# Editing a minibinder against an avian BTB domain-containing protein

The target is a BTB domain-containing protein from birds (Aves), possibly a single domain of it.

Target sequence: MASPEDDLIGIPFPEHSSELLSCLNEQRQLGLLCDVTIKTQGLEYRTHRAVLAASSRYFKKLFAGPGPGQEVCELDFVGPEALGALLEFAYTATLTISSANMGEVLRAARLLEIPLLLEGPRLTCTKLHPCGTPSASPAGAGSPECCWTELGYLMATA

Starting binder sequence: NEKYIKKFEKFFEKFFKRFKKKKKNLSKEEKQKFMSKFFRLFIKAYAYIEEDEGFSEKEMKKLEKIFFKTLKKMNKLINQ

The two are predicted to dock like this:
Amino acid sequence: MASPEDDLIGIPFPEHSSELLSCLNEQRQLGLLCDVTIKTQGLEYRTHRAVLAASSRYFKKLFAGPGPGQEVCELDFVGPEALGALLEFAYTATLTISSANMGEVLRAARLLEIPLLLEGPRLTCTKLHPCGTPSASPAGAGSPECCWTELGYLMATA
Amino acid sequence: NEKYIKKFEKFFEKFFKRFKKKKKNLSKEEKQKFMSKFFRLFIKAYAYIEEDEGFSEKEMKKLEKIFFKTLKKMNKLINQ
Repeated sequence: MASPEDDLIGIPFPEHSSELLSCLNEQRQLGLLCDVTIKTQGLEYRTHRAVLAASSRYFKKLFAGPGPGQEVCELDFVGPEALGALLEFAYTATLTISSANMGEVLRAARLLEIPLLLEGPRLTCTKLHPCGTPSASPAGAGSPECCWTELGYLMATA
Repeated sequence: NEKYIKKFEKFFEKFFKRFKKKKKNLSKEEKQKFMSKFFRLFIKAYAYIEEDEGFSEKEMKKLEKIFFKTLKKMNKLINQ
């Protein structure tokens, strides 16, 4: 049976998400409504559990436990430069890196399981191998040369 | 392993030349989306290479520098 509500119209406001994130970043910078402290190598970062859990599967799992949980989380596996860059990314959608910190940031992004940095086209090493003719052994998947070659091909078509 | 690194360096140089030529007329936002896609593809390949443990720490650092150089050139072009 149809009802009058079947005529509902959704009006999109596409700028809403970026504006909300900017406001949340301002709150973080002012220390407002922060409910967790992340410690690494003696440095402390006040932040929001909801933002961390939304941006990182590691924090999603960490904060999903029963009860209020701890207000302080110590991370032994992420250094302050990488954590700072990833926190900035979570609140600004901009990842700021240098040649000196890129490897640390890449490893931290993987360990914290940050989907927006990690999810994308699946890499295969089976087709259009630029270091030679198409291999009679597509099982060359797993070779570093194959993966870098496939990455180059995919990037050229993206 | 040095042969692989040189091949990747040549690929990144060729990739940047195509980016400069093919994406010249895109908006800044469209170029930024392409740059982020390039970064996500690299992070996956980097993880695969690192897990294989066929590259030394020094060789991995060299790959990072080559990739960063490409990103830096893309960023400069986007902000012109």

All structures here are computed rather than measured, so read every effect on binding as a prediction.

## Trial 1

Problem: Would you expect K37Q, in binder helix 2, to destabilise the starting design's complex with the target?

Solution: No, the complex is predicted to be stabilised. Binder Lys37 only grazes target Pro121, and the neutral Gln37 only grazes target Leu123. Elsewhere, binder Glu50 stops packing against target Arg107. These contacts do not explain the gain. The K37Q variant becomes the template, the best design so far, on which new edits are made and judged.

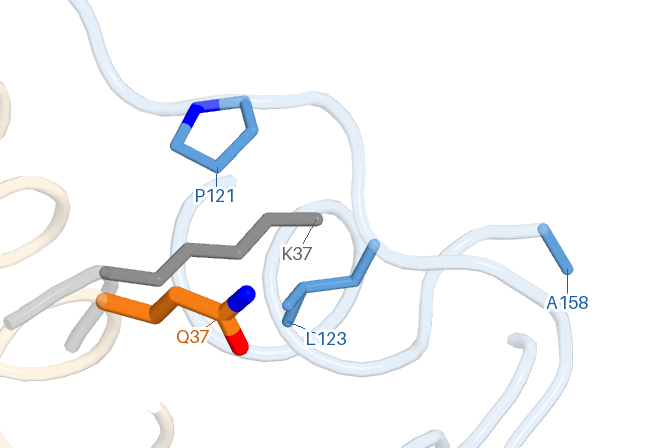
K37Q is shown with the old side chain in gray, the new one in orange, and target Pro121, Leu123 and Ala158 in blue. The close-ups each come from a single predicted structure, whose polar contacts are dashed; the discussion ignores those that don't recur across predictions.

## Trial 2

Problem: How does K22D, in binder helix 1, look for binding?

Solution: Unremarkable, with predicted binding about unchanged. Binder Lys22 has no lasting contact with the target, and Asp22 just brushes target Gly142. Reversing the charge probably matters little because neither side chain is much engaged. The template keeps Lys22.

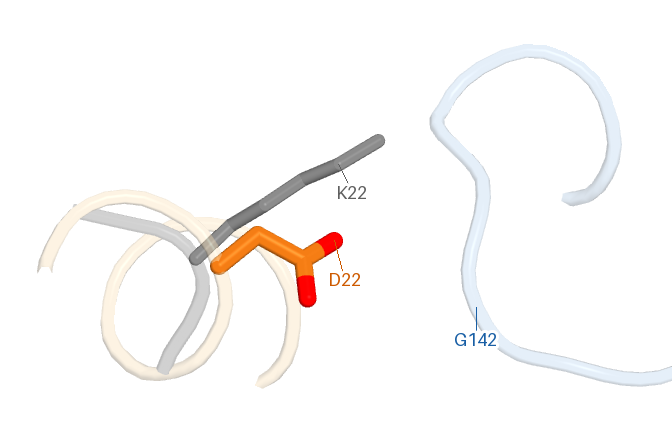
K22D is shown near target Gly142, with the old binder laid onto the new pose.

## Trial 3

Problem: Is the combination of R18L in binder helix 1 with I43W and D52M in helix 2 affinity-enhancing, affinity-reducing or affinity-neutral?

Solution: Affinity-reducing, by prediction. Binder Ile43 rests against target Leu106, Leu117 and Leu118. Trp43 keeps these partners, reaches target Arg110 and hydrogen-bonds to the Leu117 backbone. Binder Leu18 gains a contact with target Met155, while position 52 stays unengaged.

The pose shifts, however. Despite gains such as a salt bridge from binder Lys44 to target Glu150, binder Arg40, Tyr46 and Ala47 lose their packing against target Leu117, Leu106 and Arg110, respectively. The bulky indole may displace its neighbours, but no edit is isolated. None is kept.

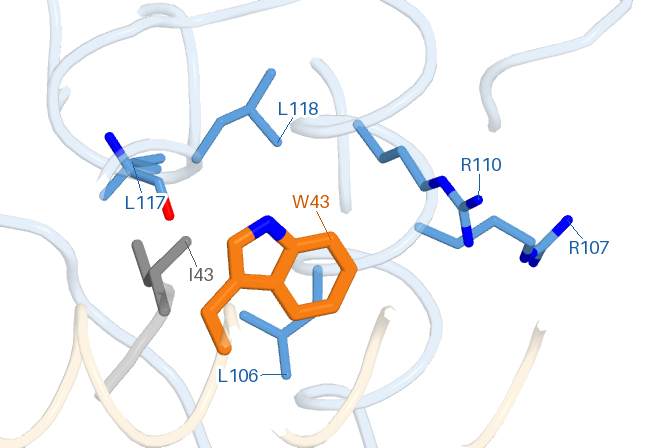
I43W is shown with target Leu106, Arg107, Arg110, Leu117 and Leu118.

## Trial 4

Problem: Is R18P in binder helix 1, together with R40K and E50P in helix 2, bad news for binding?

Solution: Yes, predicted binding suffers badly. In the template, binder Arg40 hydrogen-bonds to the backbone of target Leu116 and lies against Leu117 and Gly120. Binder Glu50 forms a salt bridge with target Arg110, while binder Arg18 has no regular partner.

The variant cannot be placed reliably on the target, so its contacts are unknown. Proline lacks the amide hydrogen that helical hydrogen bonds need, so both helices may be disrupted, though the effects cannot be separated. The template stands.

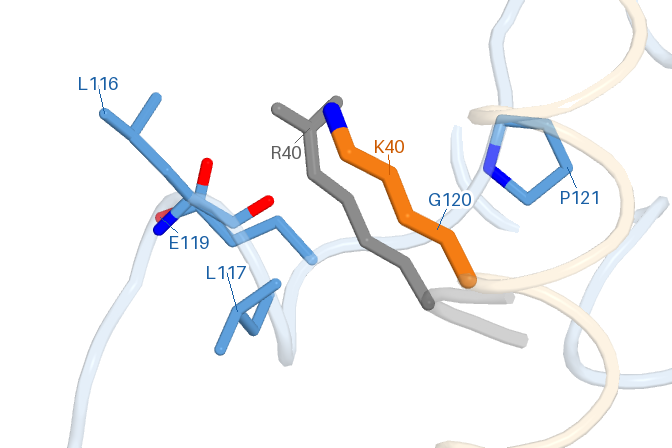
R40K is shown with target Leu116, Leu117, Glu119, Gly120 and Pro121.

## Trial 5

Problem: Is the variant with Y4F, R40K and F67Y, in binder helices 1, 2 and 3 respectively, a stronger or weaker binder than the template?

Solution: Weaker, as modelled. Binder Lys40 still lies against target Leu117 and Gly120 but lacks arginine's hydrogen bond to the Leu116 backbone. Binder Phe4 loses the contact Tyr4 makes with target Pro144, whereas either ring at binder position 67 meets target Met102. The pose also moves. Lysine's shorter reach may suit the target backbone less well, but the other edits could contribute. All are dropped.

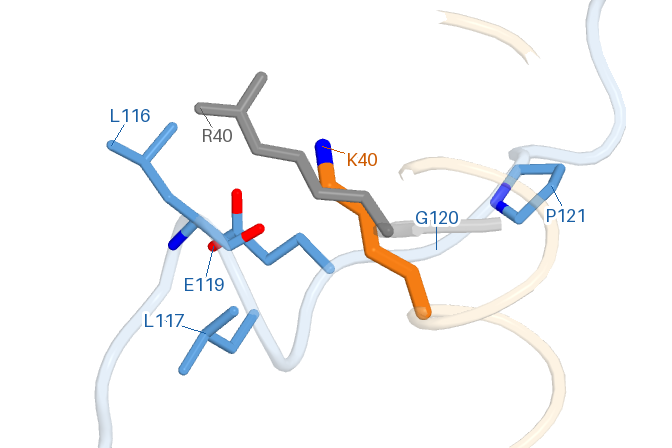
R40K is shown beside target Leu116, Leu117 and Glu119 through Pro121.

## Trial 6

Problem: Would you expect F42W, in binder helix 2, to destabilise the complex?

Solution: Yes, the complex is predicted to be destabilised. Binder Phe42 sits against target Leu106, whereas Trp42 only skims target Met102 and Leu106 in a shifted pose. The larger ring seems to fit this hydrophobic patch less closely. Phe42 stays.

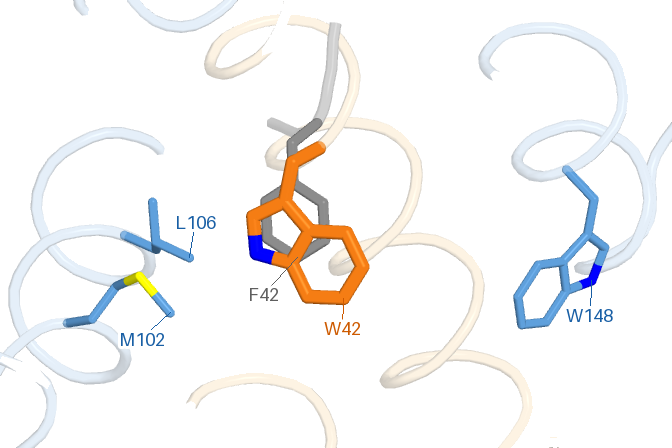
F42W is shown with target Met102, Leu106 and Trp148.

## Trial 7

Problem: How does L41V, in binder helix 2, look for binding?

Solution: Unremarkable, with little change in computed binding. Binder Leu41 lightly touches target Leu151 and Met155. With the smaller Val41, the binder repositions and packs this residue against target Glu150, Leu151 and Leu154. Binder Phe15 and Phe38 also reach target Leu154, and binder Arg18 reaches target Ala158. The added contacts bring no clear benefit, and the template keeps Leu41.

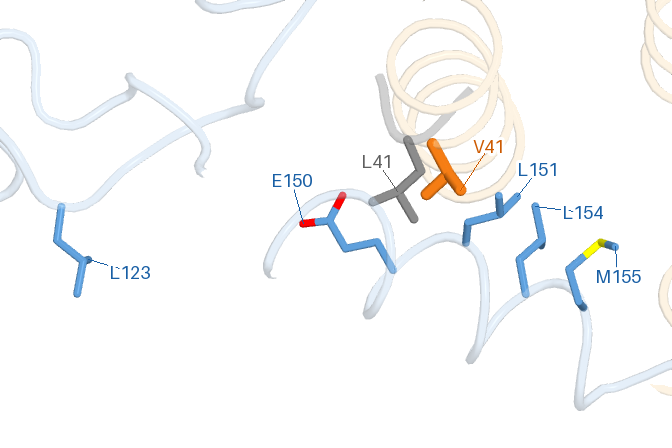
L41V is shown with target Glu150, Leu151, Leu154 and Met155.

## Trial 8

Problem: How would you categorise F11H, in binder helix 1: affinity-enhancing, affinity-reducing or affinity-neutral?

Solution: Roughly affinity-neutral, by prediction. Binder Phe11 has no persistent contact here, and the more polar His11 only brushes target Trp148 and Gly152. As the pose adjusts, binder Phe8, Phe12 and Leu41 settle against target Leu151, Met155 and Leu154, respectively. Position 11 appears peripheral in these poses, which may explain its tolerance. The edit is not kept.

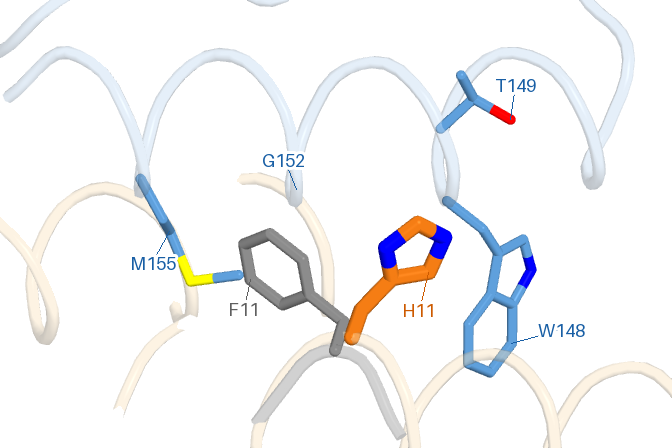
F11H is shown with target Trp148, Thr149, Gly152 and Met155.

## Trial 9

Problem: Is F34Y, in binder helix 2, bad news for binding?

Solution: No, the prediction is neutral news. Binder Phe34 has no settled partner, while Tyr34, with its added hydroxyl, reaches Ala158 at the end of the target chain. Binder Phe8 also picks up target Leu151. Touching a small terminal residue probably offers little, and the template is unchanged.

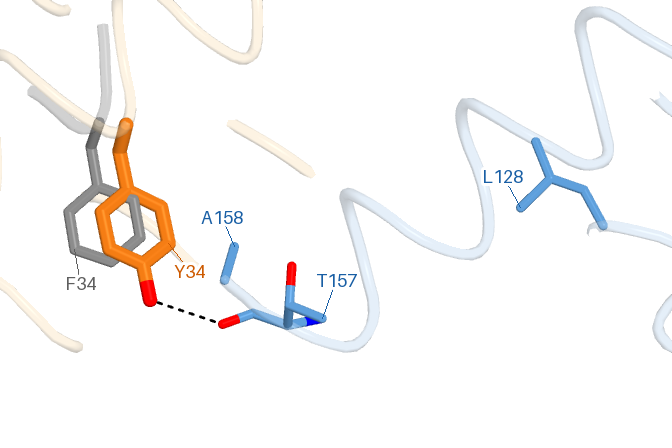
F34Y is shown with target Leu128, Thr157 and Ala158.

## Trial 10

Problem: Does Y46H, in binder helix 2, give a stronger or weaker binder than the template?

Solution: Stronger, as modelled. Binder Tyr46 leans on target Leu106. His46 keeps that contact, adds packing against target Arg107 and hydrogen-bonds to target Arg110. A compact ring that can accept a hydrogen bond plausibly suits this target helix, where leucine sits beside arginines.

The pose shifts too, bringing binder Phe8, Phe39 and Ile43 against target Leu151, Ile97 and Arg110, respectively. Y46H joins K37Q in the template.

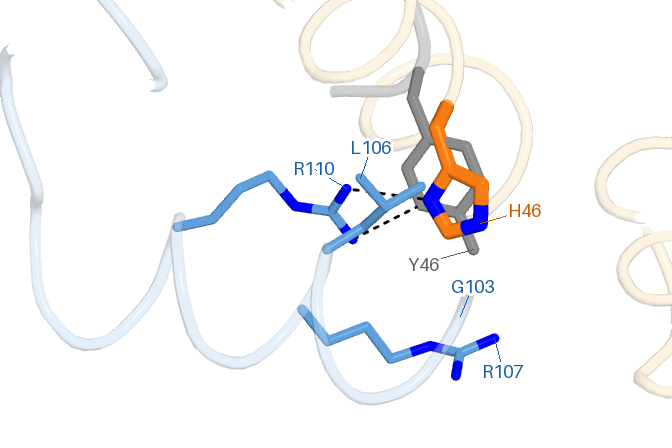
Y46H is shown with target Gly103, Leu106, Arg107 and Arg110.

## Trial 11

Problem: Would you expect R40M and E50M in binder helix 2, with K61Q in helix 3, to destabilise the complex?

Solution: Yes, the predicted destabilisation is large. Binder Met40 lies along target Leu117, Gly120 and Pro121 but cannot make Arg40's hydrogen bonds to the backbone of target Leu116 and Glu119. Binder Met50 still touches target Arg107 but gives up Glu50's salt bridges to Arg107 and Arg110. Binder Gln61 loses Lys61's hydrogen bond to the backbone of target Ala100.

Binder Ile43 and His46 also lose some packing. Removing so much polar bonding is a likely cause, though each edit's share is unknown. The template stands.

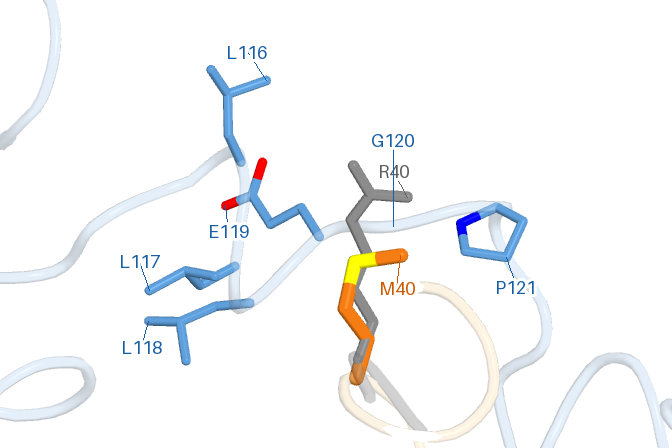
R40M is shown with the target stretch from Leu116 to Pro121.

## Trial 12

Problem: How does F11K in binder helix 1, combined with A45L and I49M in helix 2, look for binding?

Solution: Promising: predicted binding improves. Binder Phe11 rests on target Trp148 in the current template, and Lys11 preserves that contact. Binder Ala45 touches target Cys147, while the larger Leu45 also covers target Pro144. Binder Met49 reaches the same proline, where Ile49 has no regular contact.

Binder Phe8 trades target Leu151 for Pro144, and binder Phe15 and Phe34 gain target Leu151 and Met155, respectively. Fuller hydrophobic packing around the proline may explain the gain, but no single edit can be credited. All three enter the template.

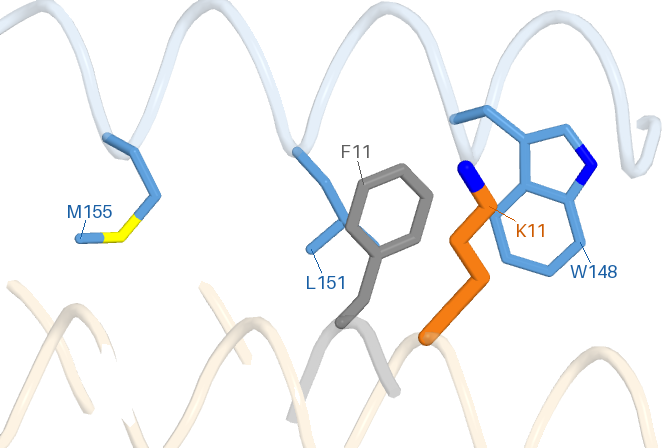
F11K is shown with target Trp148, Leu151 and Met155.

## Trial 13

Problem: Is F8A in binder helix 1, with L41I and K44R in helix 2, affinity-enhancing, affinity-reducing or affinity-neutral?

Solution: About affinity-neutral, as computed. Binder Ala8 retains target Trp148 but loses Phe8's contact with Pro144. Binder Ile41 keeps leucine's contacts with target Cys147, Glu150 and Leu151 and adds Leu154. Binder Lys44 merely grazes target Leu118 and Gly142, whereas Arg44 hydrogen-bonds to the Leu118 backbone and forms a salt bridge with target Glu150. These gains may offset the lost ring, or each change may matter little. None is carried forward.

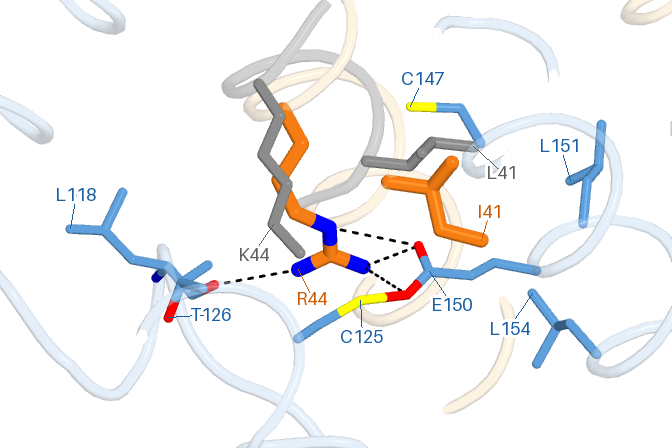
L41I and K44R are shown with target Leu118, Cys147, Glu150, Leu151 and Leu154.

## Trial 14

Problem: Are F15A and R18M in binder helix 1, with K44R in helix 2, bad news for binding?

Solution: No, expected binding stays about level. Binder Phe15 spans target Leu151, Leu154 and Met155, while Ala15 reaches only Leu151. Binder Met18 touches target Met155 as Arg18 does, and binder Arg44 again pairs with target Glu150. The salt bridge might compensate for lost packing, but K44R is not tested alone. The template is unchanged.

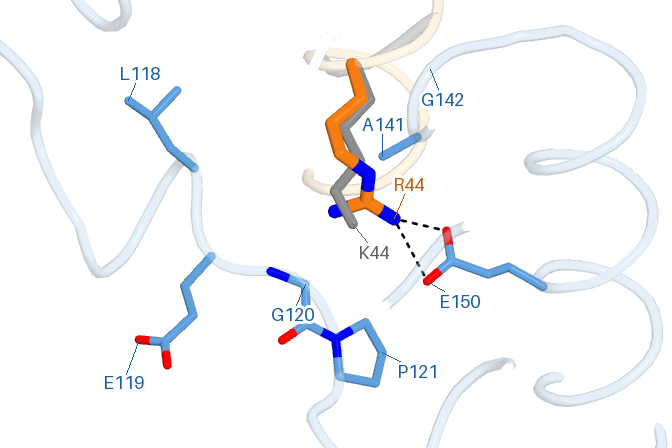
K44R is shown with target Leu118, Gly142 and Glu150.

## Trial 15

Problem: Is the variant with R18M alone, in binder helix 1, a stronger or weaker binder than the template?

Solution: Neither: it is predicted to be about on par. Binder Arg18 and Met18 both lie against target Met155, which suggests that this contact does not depend on charge. Arg18 stays.

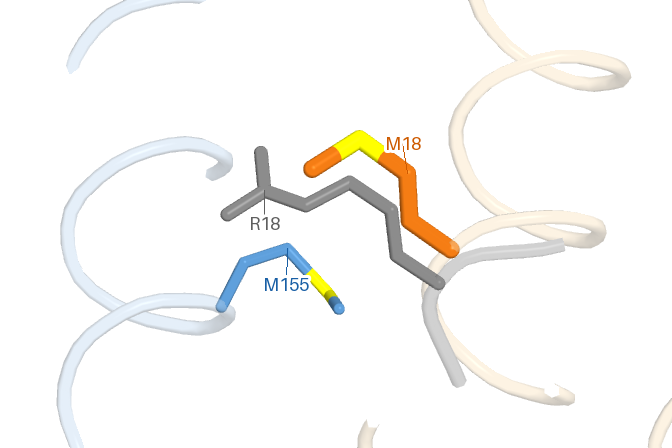
R18M is shown beside target Met155.

## Trial 16

Problem: Would you expect E51D, in binder helix 2, to destabilise the complex?

Solution: No, modelled stability stays much the same. Binder Glu51 hardly reaches target Arg110, while the shorter Asp51 forms a salt bridge with it. That arginine, however, loses its packing with binder Ile43 and its hydrogen bond with binder His46. It seems to exchange partners for no net gain, and the template keeps Glu51.

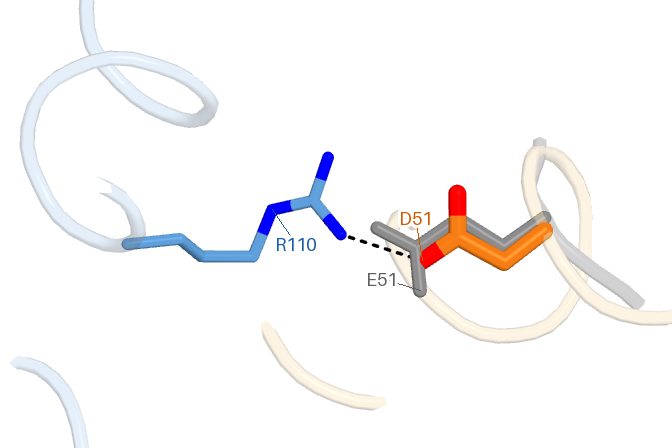
E51D is shown beside target Arg110.

## Trial 17

Problem: How does Y48R, in binder helix 2, look for binding?

Solution: Poor: predicted binding deteriorates. Binder Tyr48 lies across target Gly142, Ser143 and Pro144, while Arg48 retains only Gly142. Binder Phe8 also loses target Pro144. A broad aromatic ring probably covers this junction of loop and helix better than a flexible, charged chain. Tyr48 stays.

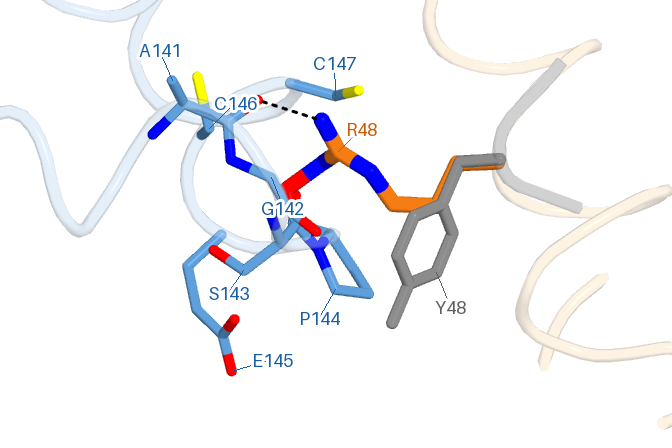
Y48R is shown with the target stretch from Ala141 to Cys147.

## The resulting design

The best design overall comes from trial 12 and carries F11K, K37Q, A45L, Y46H and I49M. It is predicted to bind far better than the starting design, and its interface is modelled with confidence.

Final binder sequence: NEKYIKKFEKKFEKFFKRFKKKKKNLSKEEKQKFMSQFFRLFIKLHAYMEEDEGFSEKEMKKLEKIFFKTLKKMNKLINQ

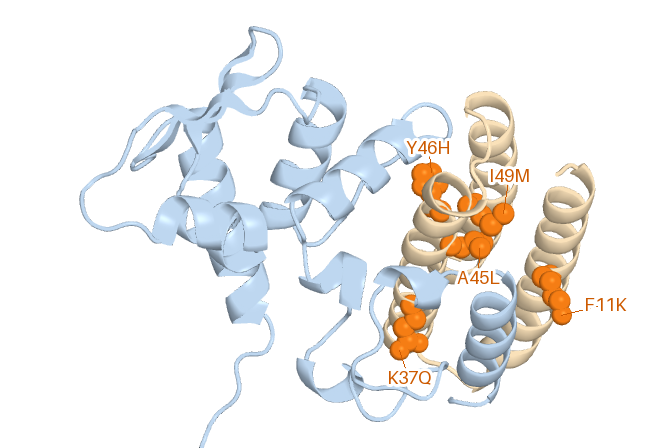
The whole final complex is shown with the target in pale blue, the binder in pale orange, and side chains that differ from the start as orange spheres.

## What this target wants from a binder

The predictions favor a hydrophobic face centred on binder helix 2. Binder Phe39, Phe42 and Ile43 gather around target Leu106, while binder Leu45, Tyr48 and Met49 cover target Pro144. On the flanks, binder Phe8 and Phe15 meet the target helix bearing Trp148 and Leu151, and binder Phe67 and Phe68 meet target Met102.

They also favor well-placed polar side chains: binder Arg40 donating hydrogen bonds to the target backbone around Leu116, and binder His46 and Glu50 engaging target Arg107 and Arg110. Glutamine is preferred to lysine at binder position 37, for unclear reasons. The single edits tried at binder positions 11, 18, 22, 34, 41 and 51 change predicted binding little, even when they add contacts.

The predictions argue against tryptophan at binder position 42 and arginine at 48. With less certainty, because the edits come in groups, they also argue against tryptophan at 43, prolines within the helices, and replacing binder Arg40, Glu50 or Lys61.